# Designing a minibinder for an Acinetobacter phage tail assembly protein

The target is a phage tail assembly protein from Acinetobacter.

Target sequence: MNAKTKEISLTQGFTRGELKITTITLQRPNTGHCRGLNLKDVLSFEINALAVLLPRITQPSMTSQDVYELELMDTLKIAEAITGFLENTESSPSV

Starting binder sequence: SSSSFRRLIRRIRRLIRRARRYIQENLGAEEESSEEREERERRFVRRFQRRFAEAIDRFIEEEAQQ

Folding the sequences together gives this model.
Amino acid sequence: MNAKTKEISLTQGFTRGELKITTITLQRPNTGHCRGLNLKDVLSFEINALAVLLPRITQPSMTSQDVYELELMDTLKIAEAITGFLENTESSPSV
Amino acid sequence: SSSSFRRLIRRIRRLIRRARRYIQENLGAEEESSEEREERERRFVRRFQRRFAEAIDRFIEEEAQQ
Repeated sequence: MNAKTKEISLTQGFTRGELKITTITLQRPNTGHCRGLNLKDVLSFEINALAVLLPRITQPSMTSQDVYELELMDTLKIAEAITGFLENTESSPSV
Repeated sequence: SSSSFRRLIRRIRRLIRRARRYIQENLGAEEESSEEREERERRFVRRFQRRFAEAIDRFIEEEAQQ
């Protein structure tokens, strides 16, 4: 189960043009995606840190405004996926 | 990837799952007043942020001592 992406169904989602986006694909974050971010803020899902990280790892790519407008359940769904990547990275064989 | 980091991530995931479960169980209050919803949401956010902070602070202390 070492997937490089995770599909997430958002409850409220966000808008892109005239479309309401309720499904996103989250990319496994690497060190480049976390560049300039404080680990404490990322792991506590501080909204300004998410507004930097999520545009880097979502498809369709979110804007910072999309992140600030997320409903709490959607933020938690995204947080769970991020931590899932972090947990699986530690459980991977050393390769 | 120390064992303390893995324990932190597992702790955070448990907190997130508890938070999601709480929200799902309280979803039926959709038509309550905005003030009641905001107060409940503030109490919810405070409670889980405290627990996130506790878990993260412990991890930071452990890493700083290595």

All structures and binding effects described here are computer predictions, not laboratory measurements.

## Candidate 1: R37E

Problem: The starting design is the first parent. Its R37, in helix 2, forms a salt bridge with target E71. What does reversing the charge do?

Solution: Computed binding drops sharply, and the binder cannot be placed reliably. A likely cause is that glutamate repels the carboxylate that arginine attracted. The parent stays.

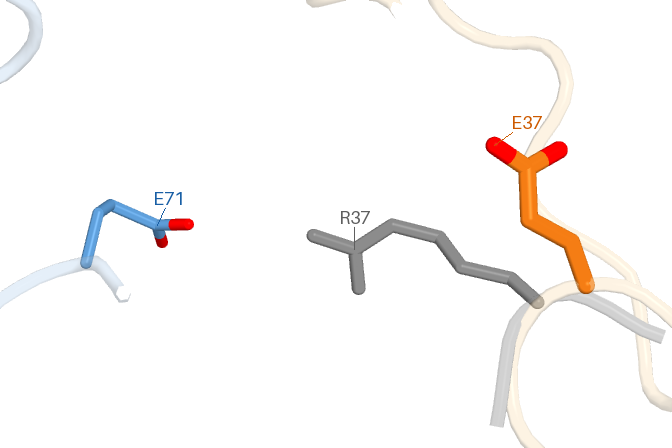
R37E beside target E71, with the old side chain in gray, the new one in orange and target residues in blue. Only one of the repeated predictions is pictured each time, with dashes for its possible hydrogen bonds; a bond that most other predictions lack is treated as absent in the text.

## Candidate 2: I12M

Problem: Binder I12, in helix 1, rests against target L43 and F45. How does flexible methionine compare?

Solution: It is expected to reduce affinity and is set aside. M12 reaches the same partners, but binder R10 and R37 lose their salt bridges and Q24 leaves target M73. The longer side chain may shift how the binder sits.

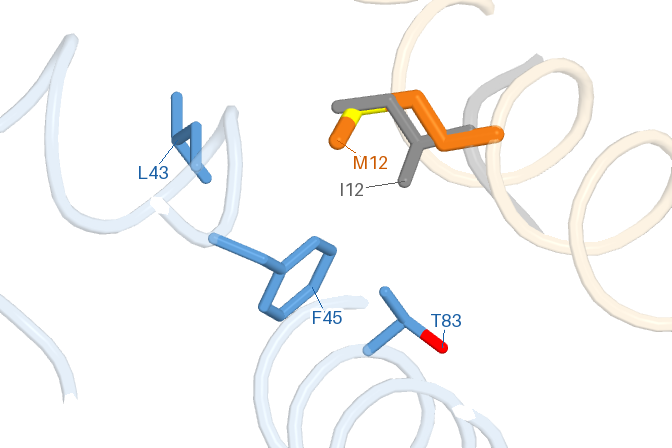
I12M with target L43, F45 and T83.

## Candidate 3: I9W+E41I

Problem: Binder I9, in helix 1, lies against target T83, L86 and E87, while E41 in helix 2 grazes target L72. What happens with tryptophan and isoleucine in their places?

Solution: Predicted affinity falls steeply, so neither is kept. No dependable bound arrangement emerges. Tryptophan may be too bulky here, though its effect cannot be separated from that of E41I.

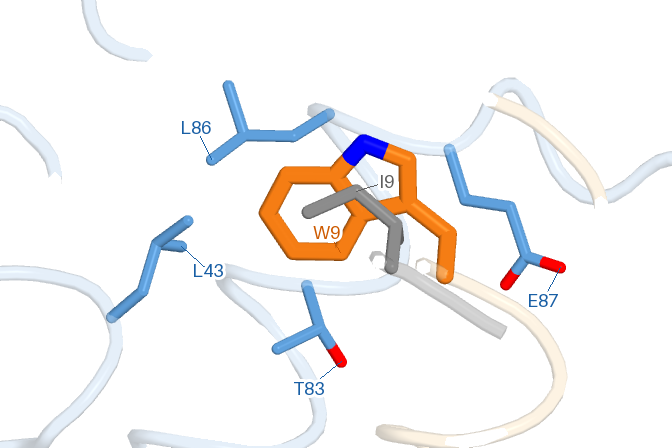
I9W with target L43, T83, L86 and E87.

## Candidate 4: I9L

Problem: Leucine matches isoleucine in size but branches farther from the backbone. How does it fare at binder I9, against target T83, L86 and E87?

Solution: Computed binding goes down, and I9 stays. Leucine keeps those partners, but binder R13, a turn away, loses its hydrogen bonds to target T83 and the E80 backbone. Isoleucine's shape may help position this neighbor.

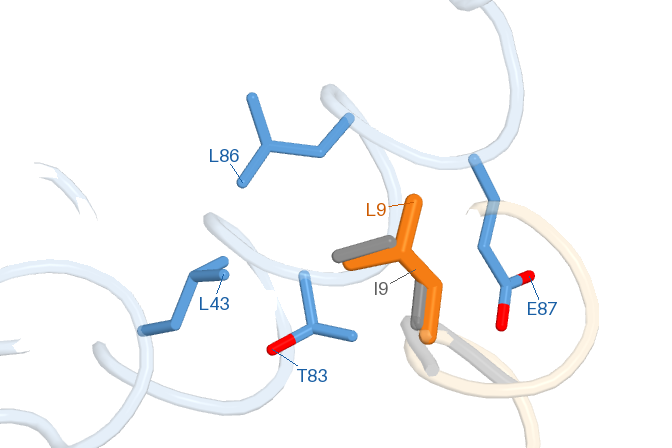
I9L among target L43, T83, L86 and E87.

## Candidate 5: F5H

Problem: Binder F5, early in helix 1, only brushes target L43. What follows when its ring becomes the more polar histidine?

Solution: The mutation is expected to reduce affinity greatly and is dropped. The binder's placement becomes uncertain. So faint an original contact does not explain the loss, though F5 might support the binder's own fold.

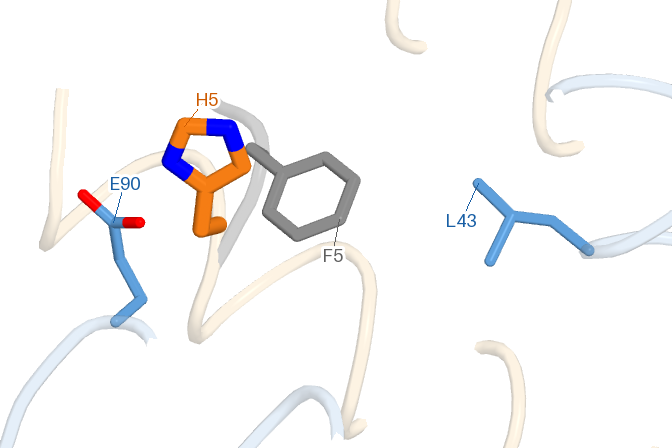
F5H near target L43 and E90.

## Candidate 6: I9E+R20H

Problem: Binder I9 meets target T83, L86 and E87. Farther along helix 1, R20 lies across target M73, L76 and K77 and forms a salt bridge with E80. What do glutamate and histidine do?

Solution: Computed binding goes far down, with no trustworthy complex, and the parent stands. Glutamate may repel target E87, and histidine probably cannot sustain the salt bridge. Either or both could be responsible.

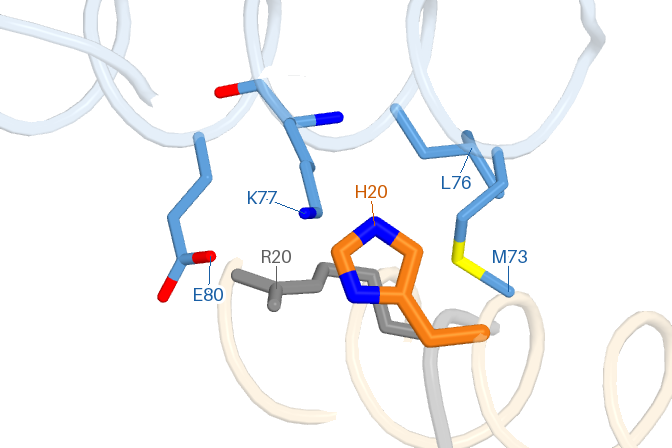
R20H with target M73, L76, K77 and E80.

## Candidate 7: F5V+I12T

Problem: Binder F5 skims target L43, and binder I12 sits against target L43 and F45. What is the effect of shrinking both?

Solution: A large loss of affinity is predicted, and both mutations are discarded. The model finds no convincing way to dock the binder. Removing nonpolar surface beside a hydrophobic patch is a plausible cause, but neither mutation is isolated.

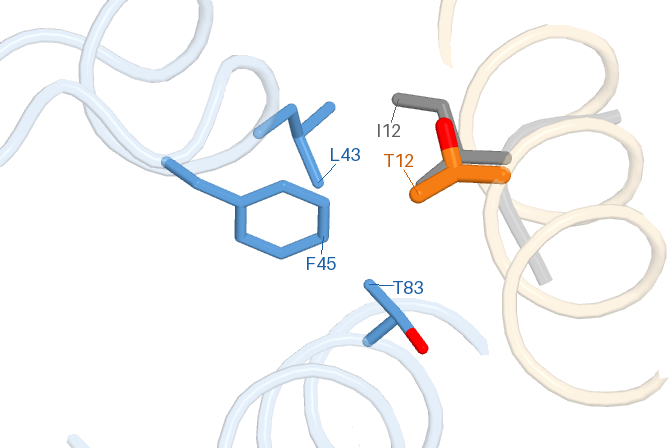
I12T beside target L43, F45 and T83.

## Candidate 8: I9H+I16N

Problem: Binder I9 contacts target T83, L86 and E87, while I16, midway along helix 1, nestles among target F45, L76, A79 and E80. How do polar replacements fare?

Solution: Together they are expected to reduce affinity severely, so the parent remains. The bound position is unresolved. Burying polar groups probably costs favorable interactions with water, although each mutation's share is unknown.

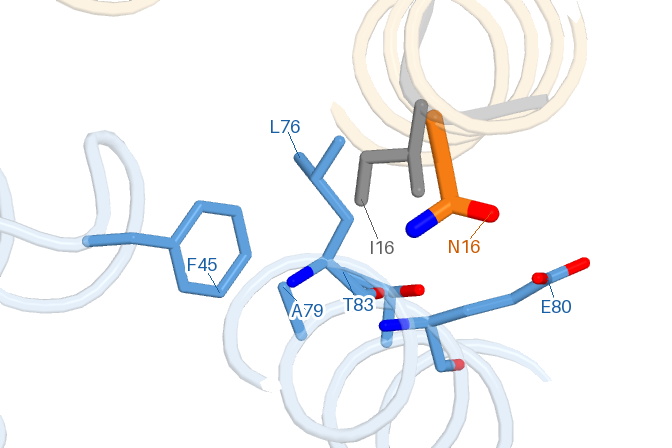
I16N, laid onto the earlier design's pose, with target F45, L76, A79, E80 and T83.

## Candidate 9: F5R

Problem: Binder F5 makes only glancing contact with target L43. What does a long, positively charged arginine do there?

Solution: Computed binding declines, and F5 is retained. R5 brushes target L86 and T89. Binder I12 trades target L43 for T83, R10 loses its salt bridge to target E87, and R13 loses its hydrogen bond to the target backbone. This suggests that helix 1 settles differently.

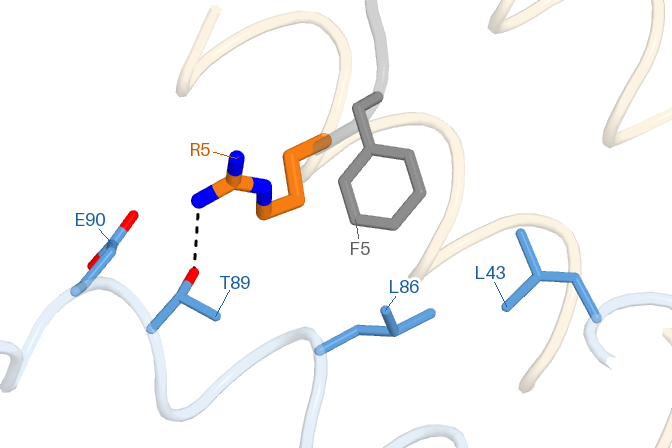
F5R with target L43, L86, T89 and E90.

## Candidate 10: V45F

Problem: Binder V45, in helix 2, hardly reaches target L72. What changes with the larger phenylalanine?

Solution: Computed binding goes up, and this candidate becomes the parent. The new ring lies against target L72 and L76, probably covering hydrophobic surface that valine was too short to reach. That apparently outweighs binder F44 leaving target L72 and binder Q24 leaving target M73.

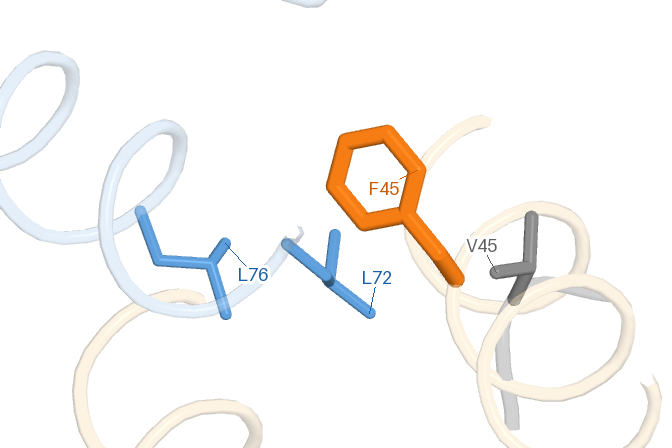
V45F beside target L72 and L76.

## Candidate 11: F52S+F59W

Problem: In helix 2, binder F52 leans on target S44 and F45, while binder F59 has no consistent target partner. What if the first shrinks to serine and the second grows to tryptophan?

Solution: The pair is expected to enhance affinity and joins V45F in the parent. S52 keeps only target S44, and W59 reaches target L39. Binder F48 now meets target F45, binder F45 meets target T75, and binder R10 rests against target E87. Tryptophan may extend the hydrophobic interface while serine makes room for neighbors, but neither can be credited alone.

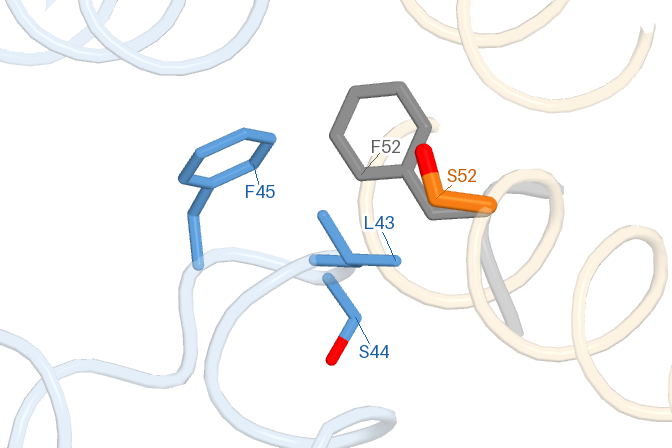
F52S with target L43, S44 and F45.

## Candidate 12: I16Q

Problem: Binder I16 is surrounded by target F45, L76, A79 and E80. How does glutamine, which can form hydrogen bonds, compare?

Solution: Predicted binding weakens greatly, so I16 stays. Q16 hydrogen-bonds to target T83 and the A79 backbone but gives up target F45 and L76, while binder R13 loses its own hydrogen bonds. The new polar contacts apparently cannot replace a close hydrophobic fit.

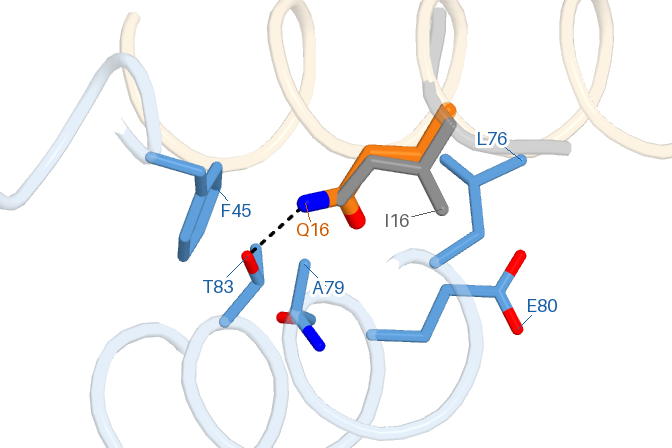
I16Q among target F45, L76, A79, E80 and T83.

## Candidate 13: R17L

Problem: Binder R17, in helix 1, just grazes target E80. What does uncharged leucine do?

Solution: It is expected to reduce affinity and is not adopted. L17 remains marginal to the interface. Binder R13 gains a salt bridge to target E80 but no longer rests against E87, and binder I12 leaves target F45. Losing a positive charge may rearrange the pairing along this acidic stretch.

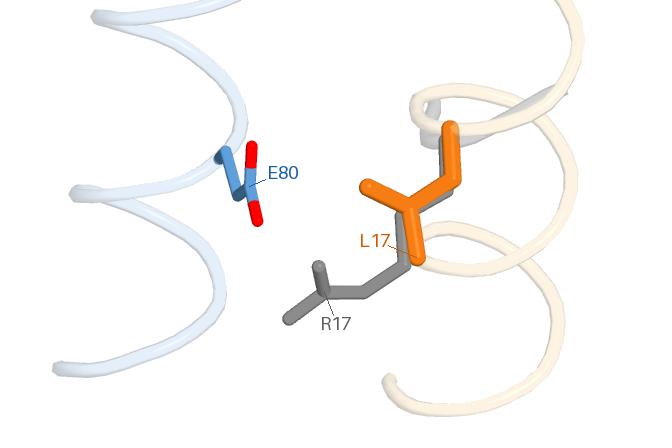
R17L near target E80.

## Candidate 14: I16M

Problem: Methionine is nonpolar like binder I16, but longer and unbranched. How does it fare among target F45, L76, A79 and E80?

Solution: Computed binding falls a long way, leaving the parent unchanged. M16 exchanges target L76 for T83, and binder I12, A19 and R20 lose contact with target F45, L76 and K77, respectively. The site seems to need a particular shape as well as hydrophobicity.

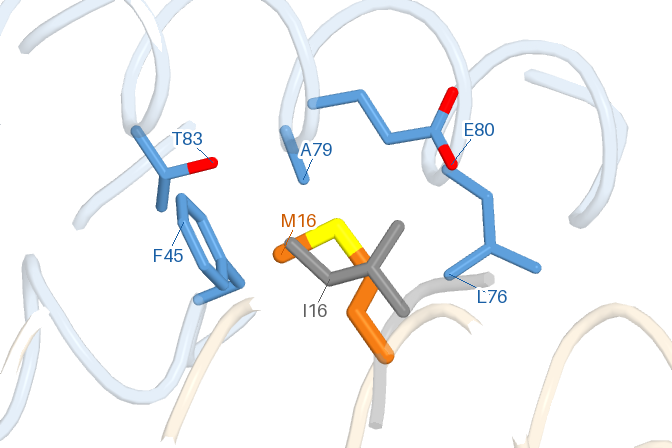
I16M with target F45, L76, A79, E80 and T83.

## Candidate 15: I23L

Problem: Binder I23, late in helix 1, touches target L72 and M73. What comes of moving its branch point by switching to leucine?

Solution: The mutation is expected to enhance affinity and is carried into the parent. L23 keeps both partners and adds target L76. Branching farther out probably lets it cover more of this nonpolar patch.

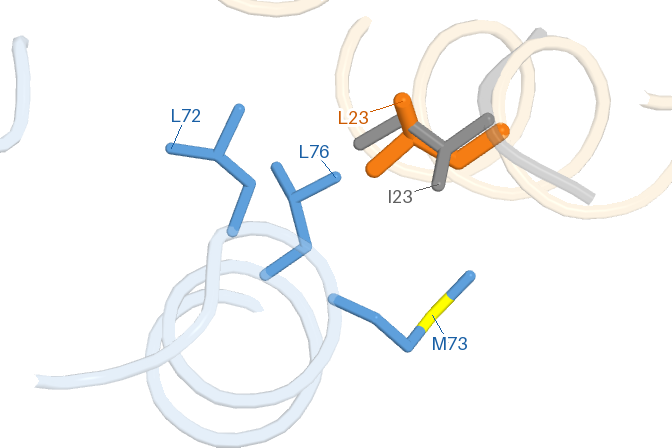
I23L beside target L72, M73 and L76.

## Candidate 16: I16V

Problem: Binder I16 contacts target F45, L76, A79 and E80. What happens with valine, which branches the same way but has one carbon fewer?

Solution: Computed binding goes down, and isoleucine is kept. V16 holds the same partners, and binder R17 gains a salt bridge to target E80, but binder R13 loses its hydrogen bonds. Valine probably preserves much of the fit while filling the space less completely.

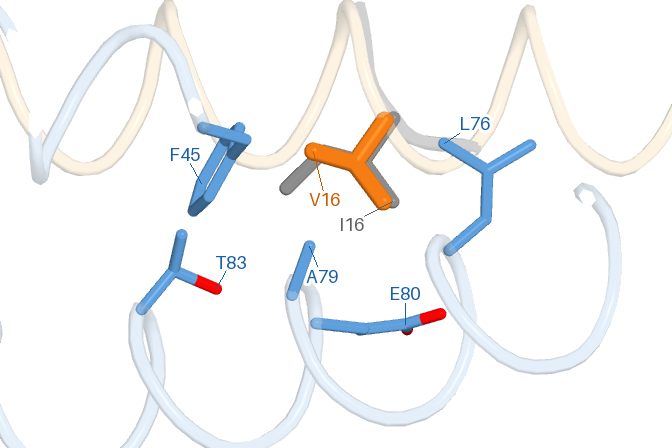
I16V among target F45, L76, A79, E80 and T83.

## Candidate 17: Q24R

Problem: In the current parent, Q24, near the end of helix 1, again rests against target M73. What does arginine do there?

Solution: Predicted affinity is essentially unchanged, and the parent keeps Q24. R24 only skims target M73, which suggests that this peripheral contact contributes little.

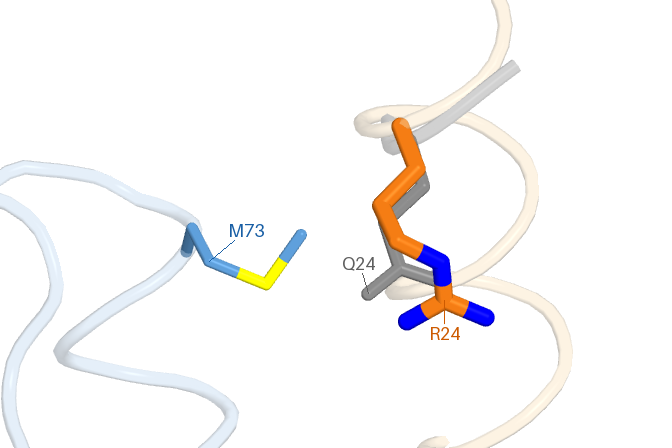
Q24R next to target M73.

## Candidate 18: R20I

Problem: Binder R20 lies along target M73, L76 and K77, pairing with E80 but sitting near K77's like charge. What is the net effect of neutral isoleucine?

Solution: It is expected to reduce affinity sharply, so R20 remains. I20 keeps target M73 and L76 but loses K77 and the salt bridge. Binder R17 now pairs with target E80, while R13 loses its hydrogen bond to that residue's backbone and binder L23 leaves target L76. Arginine's reach and charge apparently outweigh any repulsion.

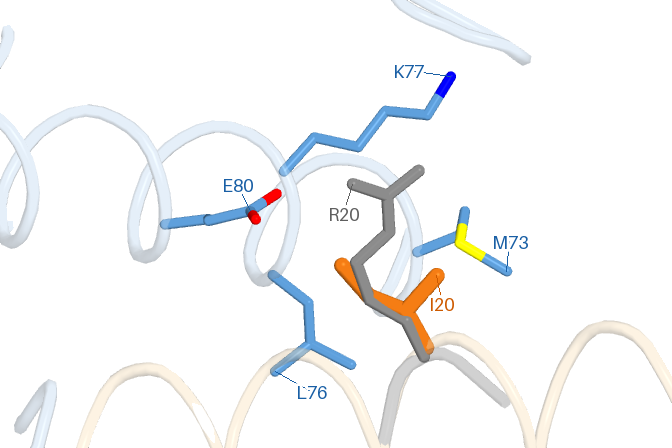
R20I with target M73, L76, K77 and E80.

## Candidate 19: I9M

Problem: In this parent, binder I9 touches target L43, T83, L86 and E87. How does methionine fare?

Solution: Computed binding drops steeply, and the mutation is rejected. M9 loses target T83, binder I12 leaves target L43, and binder R13 loses its hydrogen bonds. New contacts from binder F5 to target L86 and binder R17 to target E80 do not appear to compensate. As with leucine, departing from isoleucine's shape seems to unsettle the neighbors.

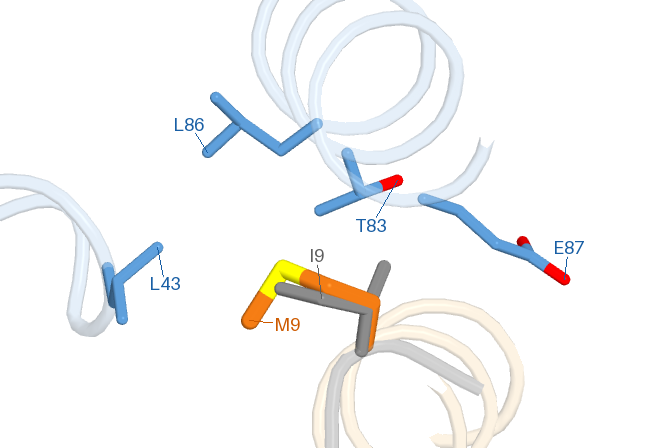
I9M among target L43, T83, L86 and E87.

## The final design: I23L+V45F+F52S+F59W

Candidate 15 is the best design overall. Its computed binding is far stronger than that of the starting design, and its interface is predicted with confidence.

Final binder sequence: SSSSFRRLIRRIRRLIRRARRYLQENLGAEEESSEEREERERRFFRRFQRRSAEAIDRWIEEEAQQ

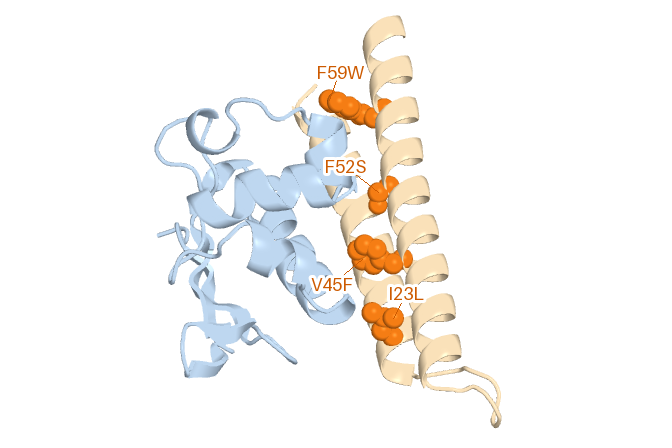
The whole final complex, with the target in pale blue, the binder in pale orange and the side chains that differ from the start as orange spheres.

## What this target wants from a binder

The predictions favor isoleucine at binder positions 9, 12 and 16, forming a ridge along helix 1 against target L43, F45, L76, A79, T83 and L86. Beside it, they favor arginines facing the target's glutamates. Binder R20 pairs with target E80, while binder R13, never mutated here, pairs with target E87 and hydrogen-bonds to T83 and the E80 backbone.

The target patch around L72 and L76 is predicted to reward fuller nonpolar coverage, supplied by binder L23 and F45. Farther along helix 2, S52 and W59 are favored as a pair, with tryptophan reaching target L39. Binder I56 and D57, also untested, hold target K40 through nonpolar contact and a salt bridge.

The predictions argue against polar residues in the isoleucine ridge, and even against the similar nonpolar ones tried there. They also disfavor replacing binder R17 or R20 with nonpolar residues, placing a negative charge at binder position 37 near target E71, or swapping binder F5 for a polar residue, however slight its contact looks.